The target is a response regulator from Zetaproteobacteria, possibly a single domain of it.

Target sequence: MEIKTLIIDDEDSVQSILAAFLNRYVTEKGMESNVESMSDPIQSLFELTTHGNQYQLILLDVRIPKLSGDEIYSSIEQVNPDILDRIMFVTGYPEDLHERFPDKTFNILQKPFRYNTFAEKLDALLKI

Starting minibinder: GPSPATRRRIAGERRPIAWIFRLLRERAEQEAAAEIDEDRVLDANDRRVLRQIAARHQGKIDALQ

A model of the two together, with the target as the first chain:
Amino acid sequence: MEIKTLIIDDEDSVQSILAAFLNRYVTEKGMESNVESMSDPIQSLFELTTHGNQYQLILLDVRIPKLSGDEIYSSIEQVNPDILDRIMFVTGYPEDLHERFPDKTFNILQKPFRYNTFAEKLDALLKI
Amino acid sequence: GPSPATRRRIAGERRPIAWIFRLLRERAEQEAAAEIDEDRVLDANDRRVLRQIAARHQGKIDALQ
């Protein structure tokens, strides 16, 4: 089984850590991953609104220049809500989401994170 | 500001692309008032892509009719 993933974060080091942790996770589960990374939030929104259904996992930063992850989430909620359950926010500031959406619950991986926390969050999101 | 019925219609109807145009309007208003953080400024290419997203989804809605 293959997990097609989009990583949206403007920091290359975070993209690399997430990709490495995902590769470790799928290897331990006997699965495979196919990872795309994007730094530009505007192009990321275009990808998610046009091809979002292909992804089983979306790792989305909140504090991105120009267009924040919560703004991306709001746009997808209007345009392609079926993929919302595949989004895991990766943020050092989870309060941003609670403040913006006080009545919603999200899949959140708080920065900084260790592999075991990453794996637990993926187990919950993917239900495996 | 707009009436409650108008706000409800914009927010809840089959025009999800209205969110993108609202975003673009809000950023332009913040820039004109000098109330925008520099790292939130959208350049011309960013605005063009956002408009393309809006147009693409409007076309899909029209094609279903």

Every structure and outcome here comes from computation, and none has been measured.

## Variant 1: L50V

Binder Leu50, on helix 2, rests against target Ile42. What does the swap L50V do?

It underperforms the starting design by a wide margin in silico. The model cannot place the variant reliably, so there are no new contacts to inspect. Valine is shorter than leucine and less suited to a helix, and either could matter.

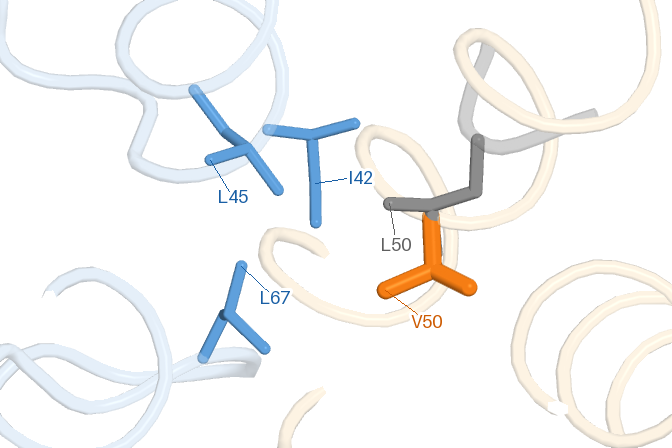
L50V is overlaid on the earlier pose, with the old side chain in gray, the new one in orange, and target Ile42, Leu45 and Leu67 in blue. Dashes in these pictures mark polar contacts in a single prediction; the text follows the consensus of the predictions, so the two can differ.

## Variant 2: D46Y

Binder Asp46 touches target Ile42 and forms a salt bridge with target Lys66, despite lying near the target's negatively charged Asp40. How does D46Y fare?

By the model, it is far less likely to bind, and no dependable pose emerges. Tyrosine removes the like-charge pairing, but losing the salt bridge and accommodating a large ring probably cost more.

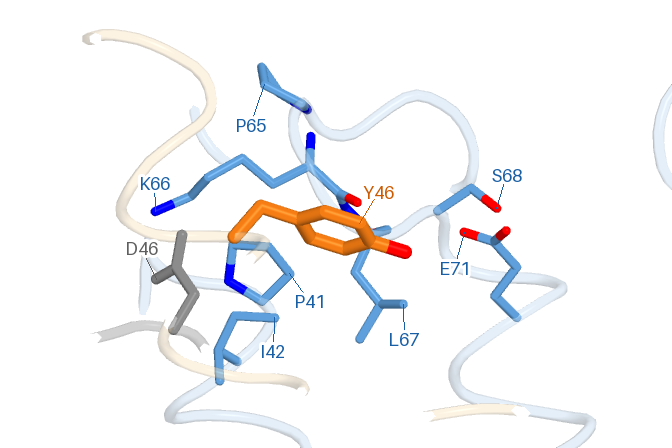
D46Y is overlaid on the earlier pose, near target Ile42, Lys66 and Glu71.

## Variant 3: R56Y

Further along helix 2, binder Arg56 leans on target Thr50. What follows from R56Y?

The swap is expected to reduce affinity sharply, leaving the starting design as the current lead. The variant's placement is uncertain. A rigid ring may fit poorly where arginine can bend.

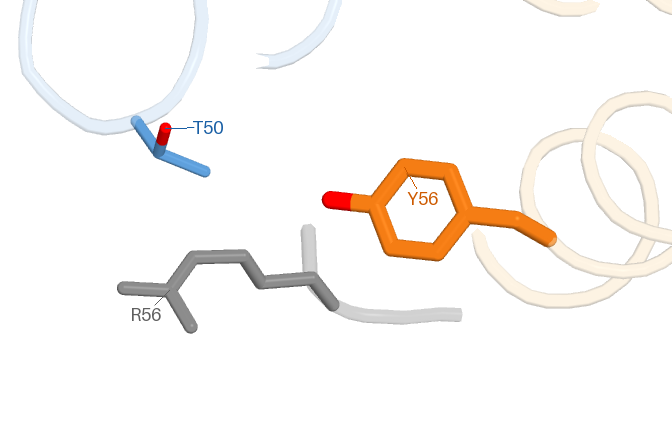
R56Y is shown on the earlier pose beside target Thr50.

## Variant 4: P2L, N45R and R56V

Binder Pro2 and Asn45 have no consistent target contact, while Arg56 meets target Thr50. What happens with P2L, N45R and R56V together?

This variant greatly outperforms the start in silico and becomes the current lead, carrying all three swaps forward. Binder Leu2 still has no steady partner, Arg45 grazes target Gln43, and Val56 brushes target Phe46, Thr49 and Thr50. Binder Trp19 also gains contact with target Gln78. Compact valine may suit its patch, but these light contacts hardly explain the gain, and no single swap can take credit.

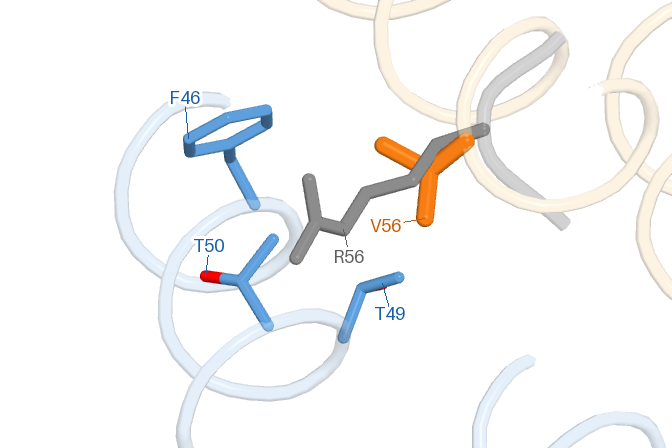
R56V appears with target Phe46, Thr49 and Thr50.

## Variant 5: P16F

On helix 1, binder Pro16 lies against target Gln78 and Val79. How does P16F compare with the current lead?

It is expected to enhance affinity, and the variant takes over as the current lead. Phe16 reaches across target Leu45, Thr49, Ser75 and Val79. Binder Glu13 now touches target Val79, and binder Arg15 hydrogen-bonds to target Gln78, although binder Trp19 loses target Glu71, Ser75 and Gln78. The ring likely covers a partly hydrophobic surface more fully, and removing proline may also steady the helix.

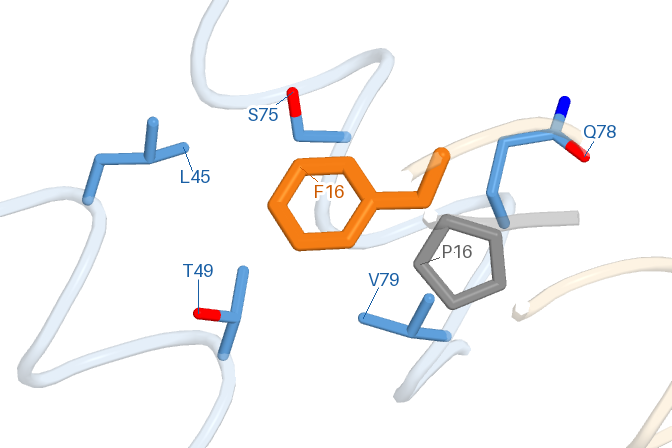
P16F is shown among target Leu45, Thr49, Ser75, Gln78 and Val79.

## Variant 6: R40S, L50M and I53Y

In the binder, loop residue Arg40 forms a salt bridge with target Glu71, Leu50 touches target Ile42, and Ile53 meets target Leu45 and Phe46. What do R40S, L50M and I53Y do together?

Predicted affinity falls steeply. Ser40 loses the bridge and only skims target Lys66. Met50 contacts target Ile42 and Leu45, while Tyr53 contacts target Ile42 and Phe46. The missing charge pair and rearranged packing could both contribute, but their effects cannot be separated.

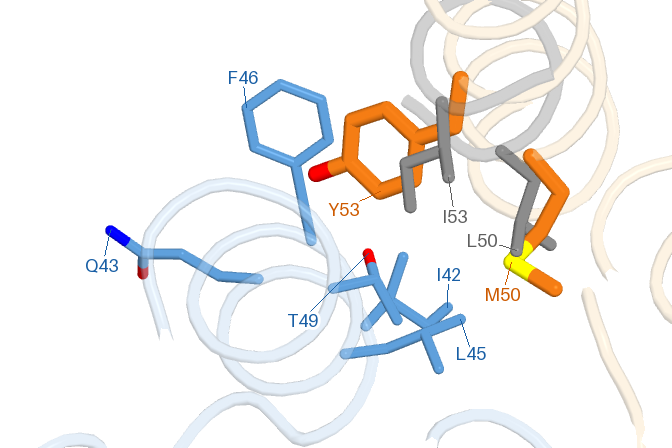
I53Y and L50M appear near target Ile42, Leu45 and Phe46.

## Variant 7: E13S

Binder Glu13, on helix 1, rests on target Val79. What is the effect of E13S?

The variant performs about the same in silico, and the swap is not kept. Ser13 just reaches target Gln78 and Val79. Binder Val49 gains contact with target Phe46, while binder His57 and Lys60 lose hydrogen bonds to target Thr49. Glutamate's charge seems dispensable here.

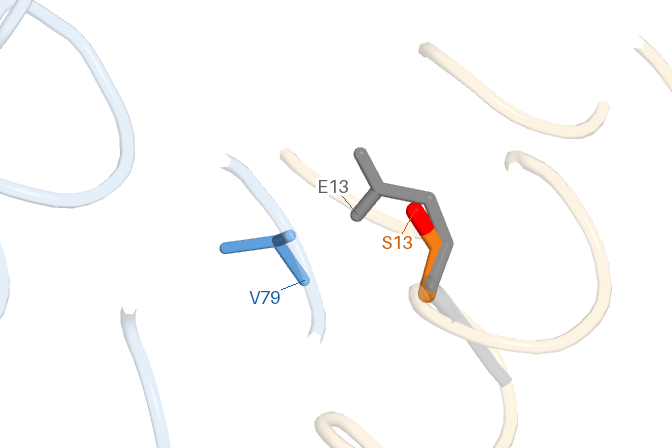
E13S is shown beside target Val79.

## Variant 8: E13I

E13I puts a hydrophobic side chain where binder Glu13 meets target Val79. How does the model respond?

Expected affinity is essentially unchanged, and the current lead stands. Ile13 only grazes target Gln78 and Val79, and binder Asp43 loses its salt bridge to target Lys66. Isoleucine probably buries too little surface to help.

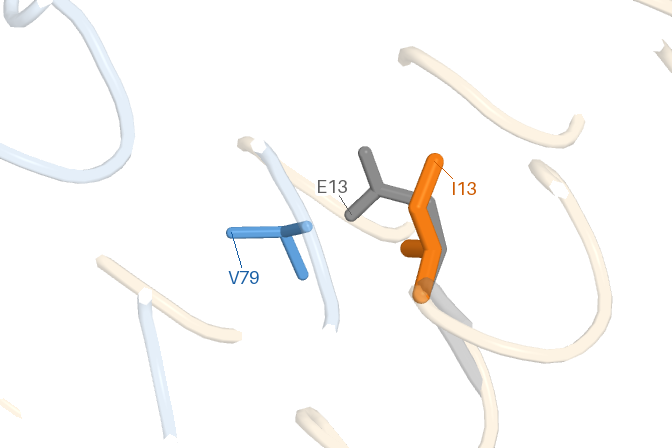
E13I is drawn with target Val79.

## Variant 9: V41E, D46M and L50V

Binder Val41, in the loop, brushes target Lys66. Binder Asp46 pairs with that lysine and, like binder Leu50, touches target Ile42. What comes of combining V41E, D46M and L50V?

The model finds binding much less likely and offers no trustworthy pose. L50V was damaging alone in the starting design and may be enough here. Removing the Asp46 charge could add to the loss, while the effect of V41E is unknown.

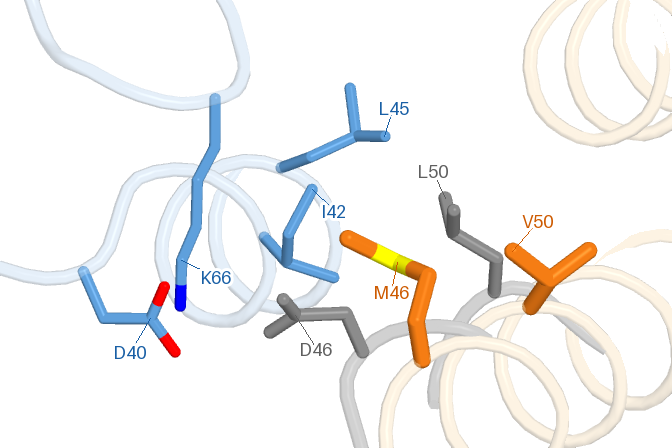
D46M and L50V are overlaid on the earlier pose with target Asp40, Ile42, Leu45 and Lys66.

## Variant 10: D39N, V49Q and I53F

The backbone of binder Asp39 hydrogen-bonds to that of target Lys66. On binder helix 2, Val49 touches target Ile42, and Ile53 touches target Leu45 and Phe46. How do D39N, V49Q and I53F fare?

Together they underperform heavily in silico. Asn39 keeps the backbone bond, but Gln49 only skims target Ile42 and Gln43, and Phe53 holds target Phe46 without Leu45. Poorer hydrophobic packing is a plausible cause, though no swap is isolated.

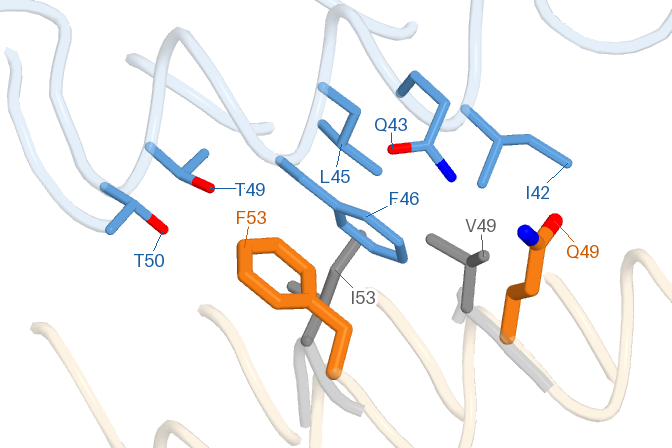
I53F and V49Q are shown near target Ile42, Gln43, Leu45 and Phe46.

## Variant 11: L50R

Binder Leu50 still sits against target Ile42. What does L50R change?

A large loss of affinity is predicted, with no reliable placement of the binder. A long, charged side chain probably suits this nonpolar patch badly. Taken with L50V, this suggests that both shape and hydrophobicity matter.

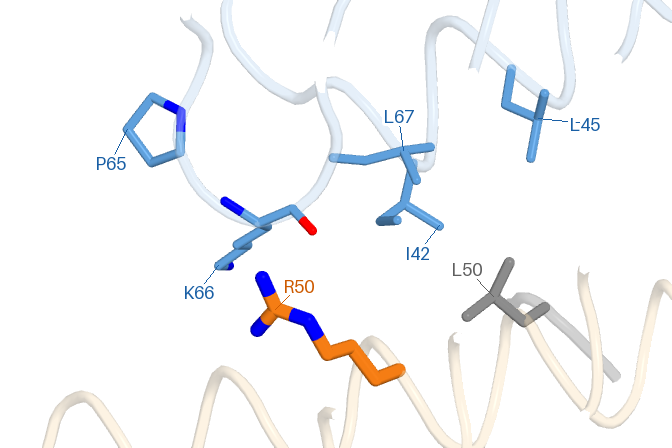
L50R is overlaid on the earlier pose near target Ile42, Leu45, Lys66 and Leu67.

## Variant 12: E13R

E13R reverses the charge of binder Glu13, next to target Val79. What is the result?

Binding is about as likely as before, by the model, and Glu13 stays. Arg13 maintains the contact with target Val79, presumably through the nonpolar stem that both side chains have.

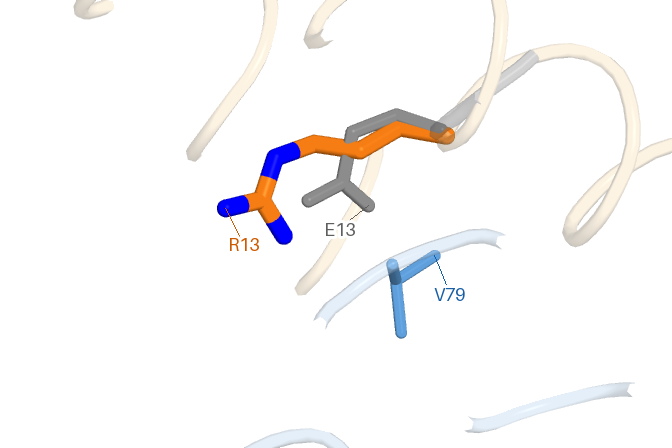
E13R appears next to target Val79.

## Variant 13: R15T

Binder Arg15 both lies against target Gln78 and hydrogen-bonds to it. How does R15T compare?

It roughly matches the current lead in silico and is not adopted. Thr15 keeps the packing without the hydrogen bond, which suggests that the bond adds little, perhaps because water can replace it.

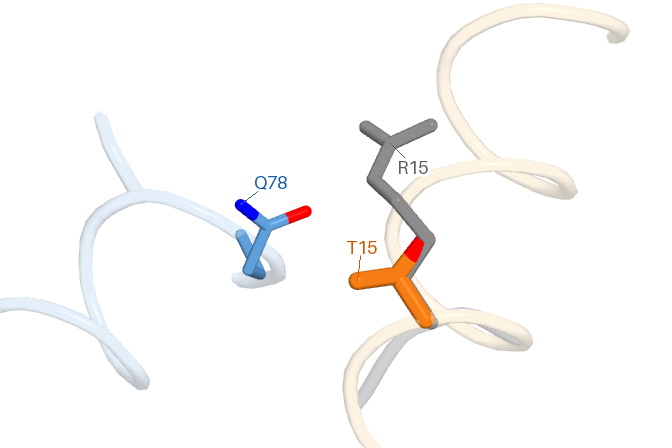
R15T is shown with target Gln78.

## Variant 14: R27M

Binder Arg27, on helix 1, donates a hydrogen bond to the backbone of target Lys66. What happens with R27M?

The swap is expected to reduce affinity. Met27 has no lasting target contact, and binder Asp43 loses its salt bridge to target Lys66. Methionine's side chain cannot donate the bond, and a new one from binder Arg40 to the same backbone apparently does not compensate.

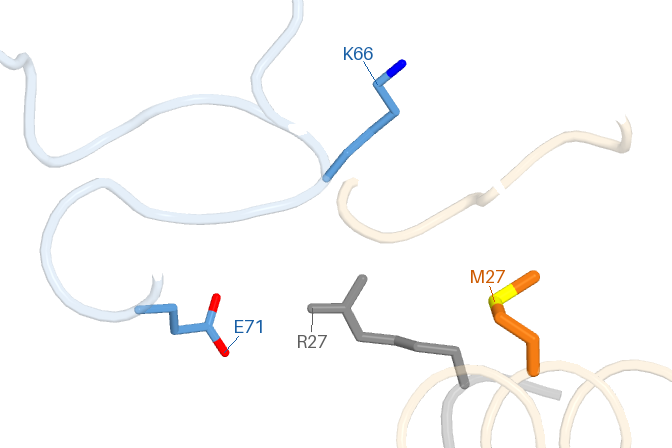
R27M is drawn with target Lys66 and Glu71.

## Variant 15: F16K

Binder Phe16 spans target Leu45, Thr49, Ser75 and Val79. Where does F16K leave the design?

It falls far behind the current lead in silico. Of those partners, Lys16 retains only target Val79, touching it and hydrogen-bonding to its backbone. Binder Glu13 and Arg15 also lose their hold on target Val79 and Gln78. A flexible, charged chain probably cannot replace the ring's broad packing.

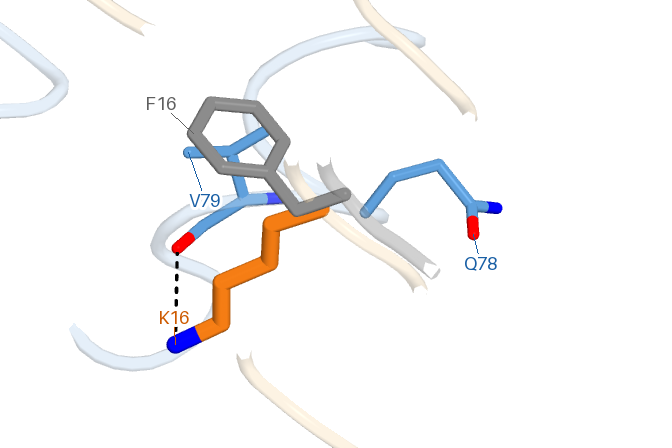
F16K is shown with target Gln78 and Val79, the old binder overlaid on the new pose.

## Variant 16: E13K

Binder Glu13 remains in contact with target Val79. What does E13K do?

Predicted affinity hardly moves, and the swap is left behind. Lys13 brushes target Gln78 and Val79, while binder His57 and Lys60 lose their hydrogen bonds to target Thr49. With small, hydrophobic and positive replacements all tolerated, position 13 appears peripheral.

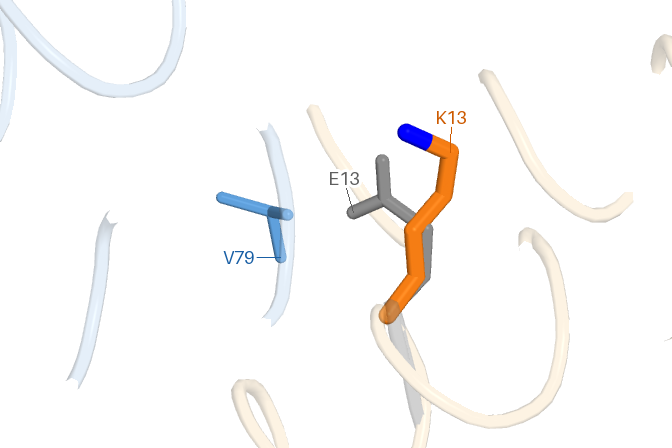
E13K is pictured beside target Val79.

## Variant 17: R45H

Binder Arg45, on helix 2, makes glancing contact with target Asp40 and Gln43. How does R45H fare?

The model rates it about level with the current lead, which is retained. His45 just reaches target Gln43, so arginine's proximity to target Asp40 seems to matter little.

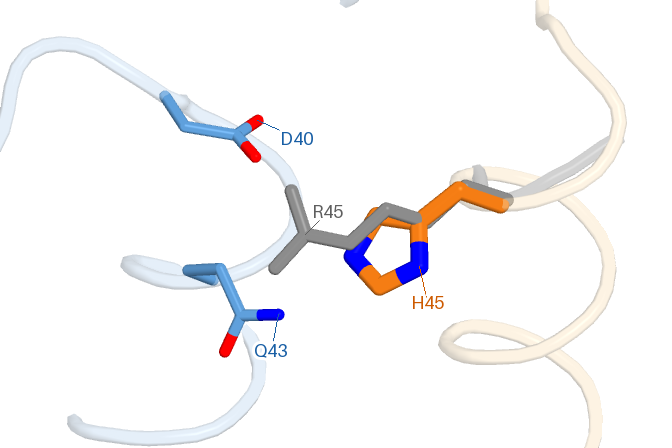
R45H appears with target Asp40 and Gln43.

## Variant 18: Q52I

Binder Gln52, on helix 2, leans against target Phe46. What follows from Q52I?

No appreciable change in affinity is expected, and Gln52 stays. Ile52 touches the same ring, suggesting that glutamine already supplies the useful packing.

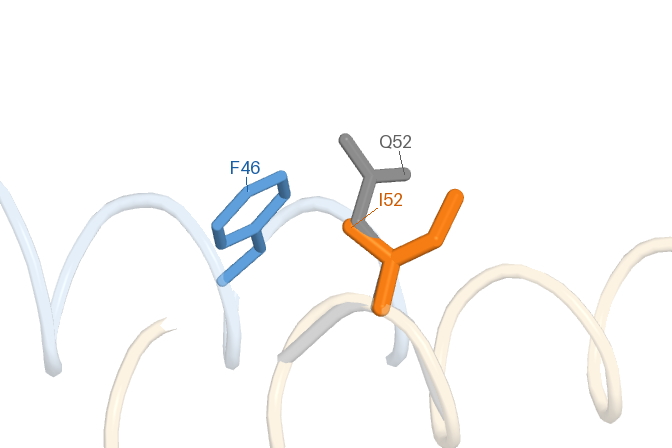
Q52I is shown beside target Phe46.

## What the predictions favor

The best design overall is variant 5, which carries P2L, P16F, N45R and R56V and far outperforms the start in silico.

Final sequence: GLSPATRRRIAGERRFIAWIFRLLRERAEQEAAAEIDEDRVLDARDRRVLRQIAAVHQGKIDALQ

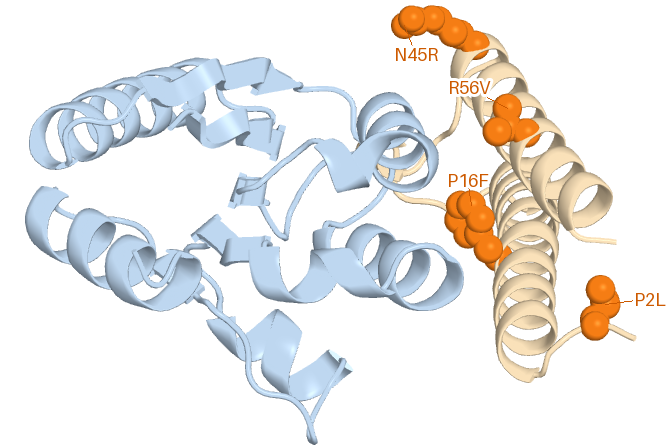
The whole complex shows the target in pale blue and the binder in pale orange, with side chains that differ from the start as orange spheres.

The predictions favor well-fitted hydrophobic side chains over target Ile42, Leu45, Phe46 and Val79. On the binder, that means phenylalanine at 16 rather than proline or lysine, and leucine at 50 rather than valine or arginine. Binder Val49, Ile53 and Val56 also look worth keeping, though that evidence comes from combined swaps. Tyrosine at 56 is strongly disfavored.

They also favor polar partners around target Lys66: binder Asp43 and Asp46 for its charge, and binder Arg27 and the Asp39 backbone for its main chain. Replacing Asp46 with tyrosine or Arg27 with methionine lowers predicted affinity. The salt bridge from binder Arg40 to target Glu71 may help too, but is never tested alone.

Binder positions 13, 15, 45 and 52 tolerate the swaps tried without any clear predicted gain, making them the safer places to vary the sequence.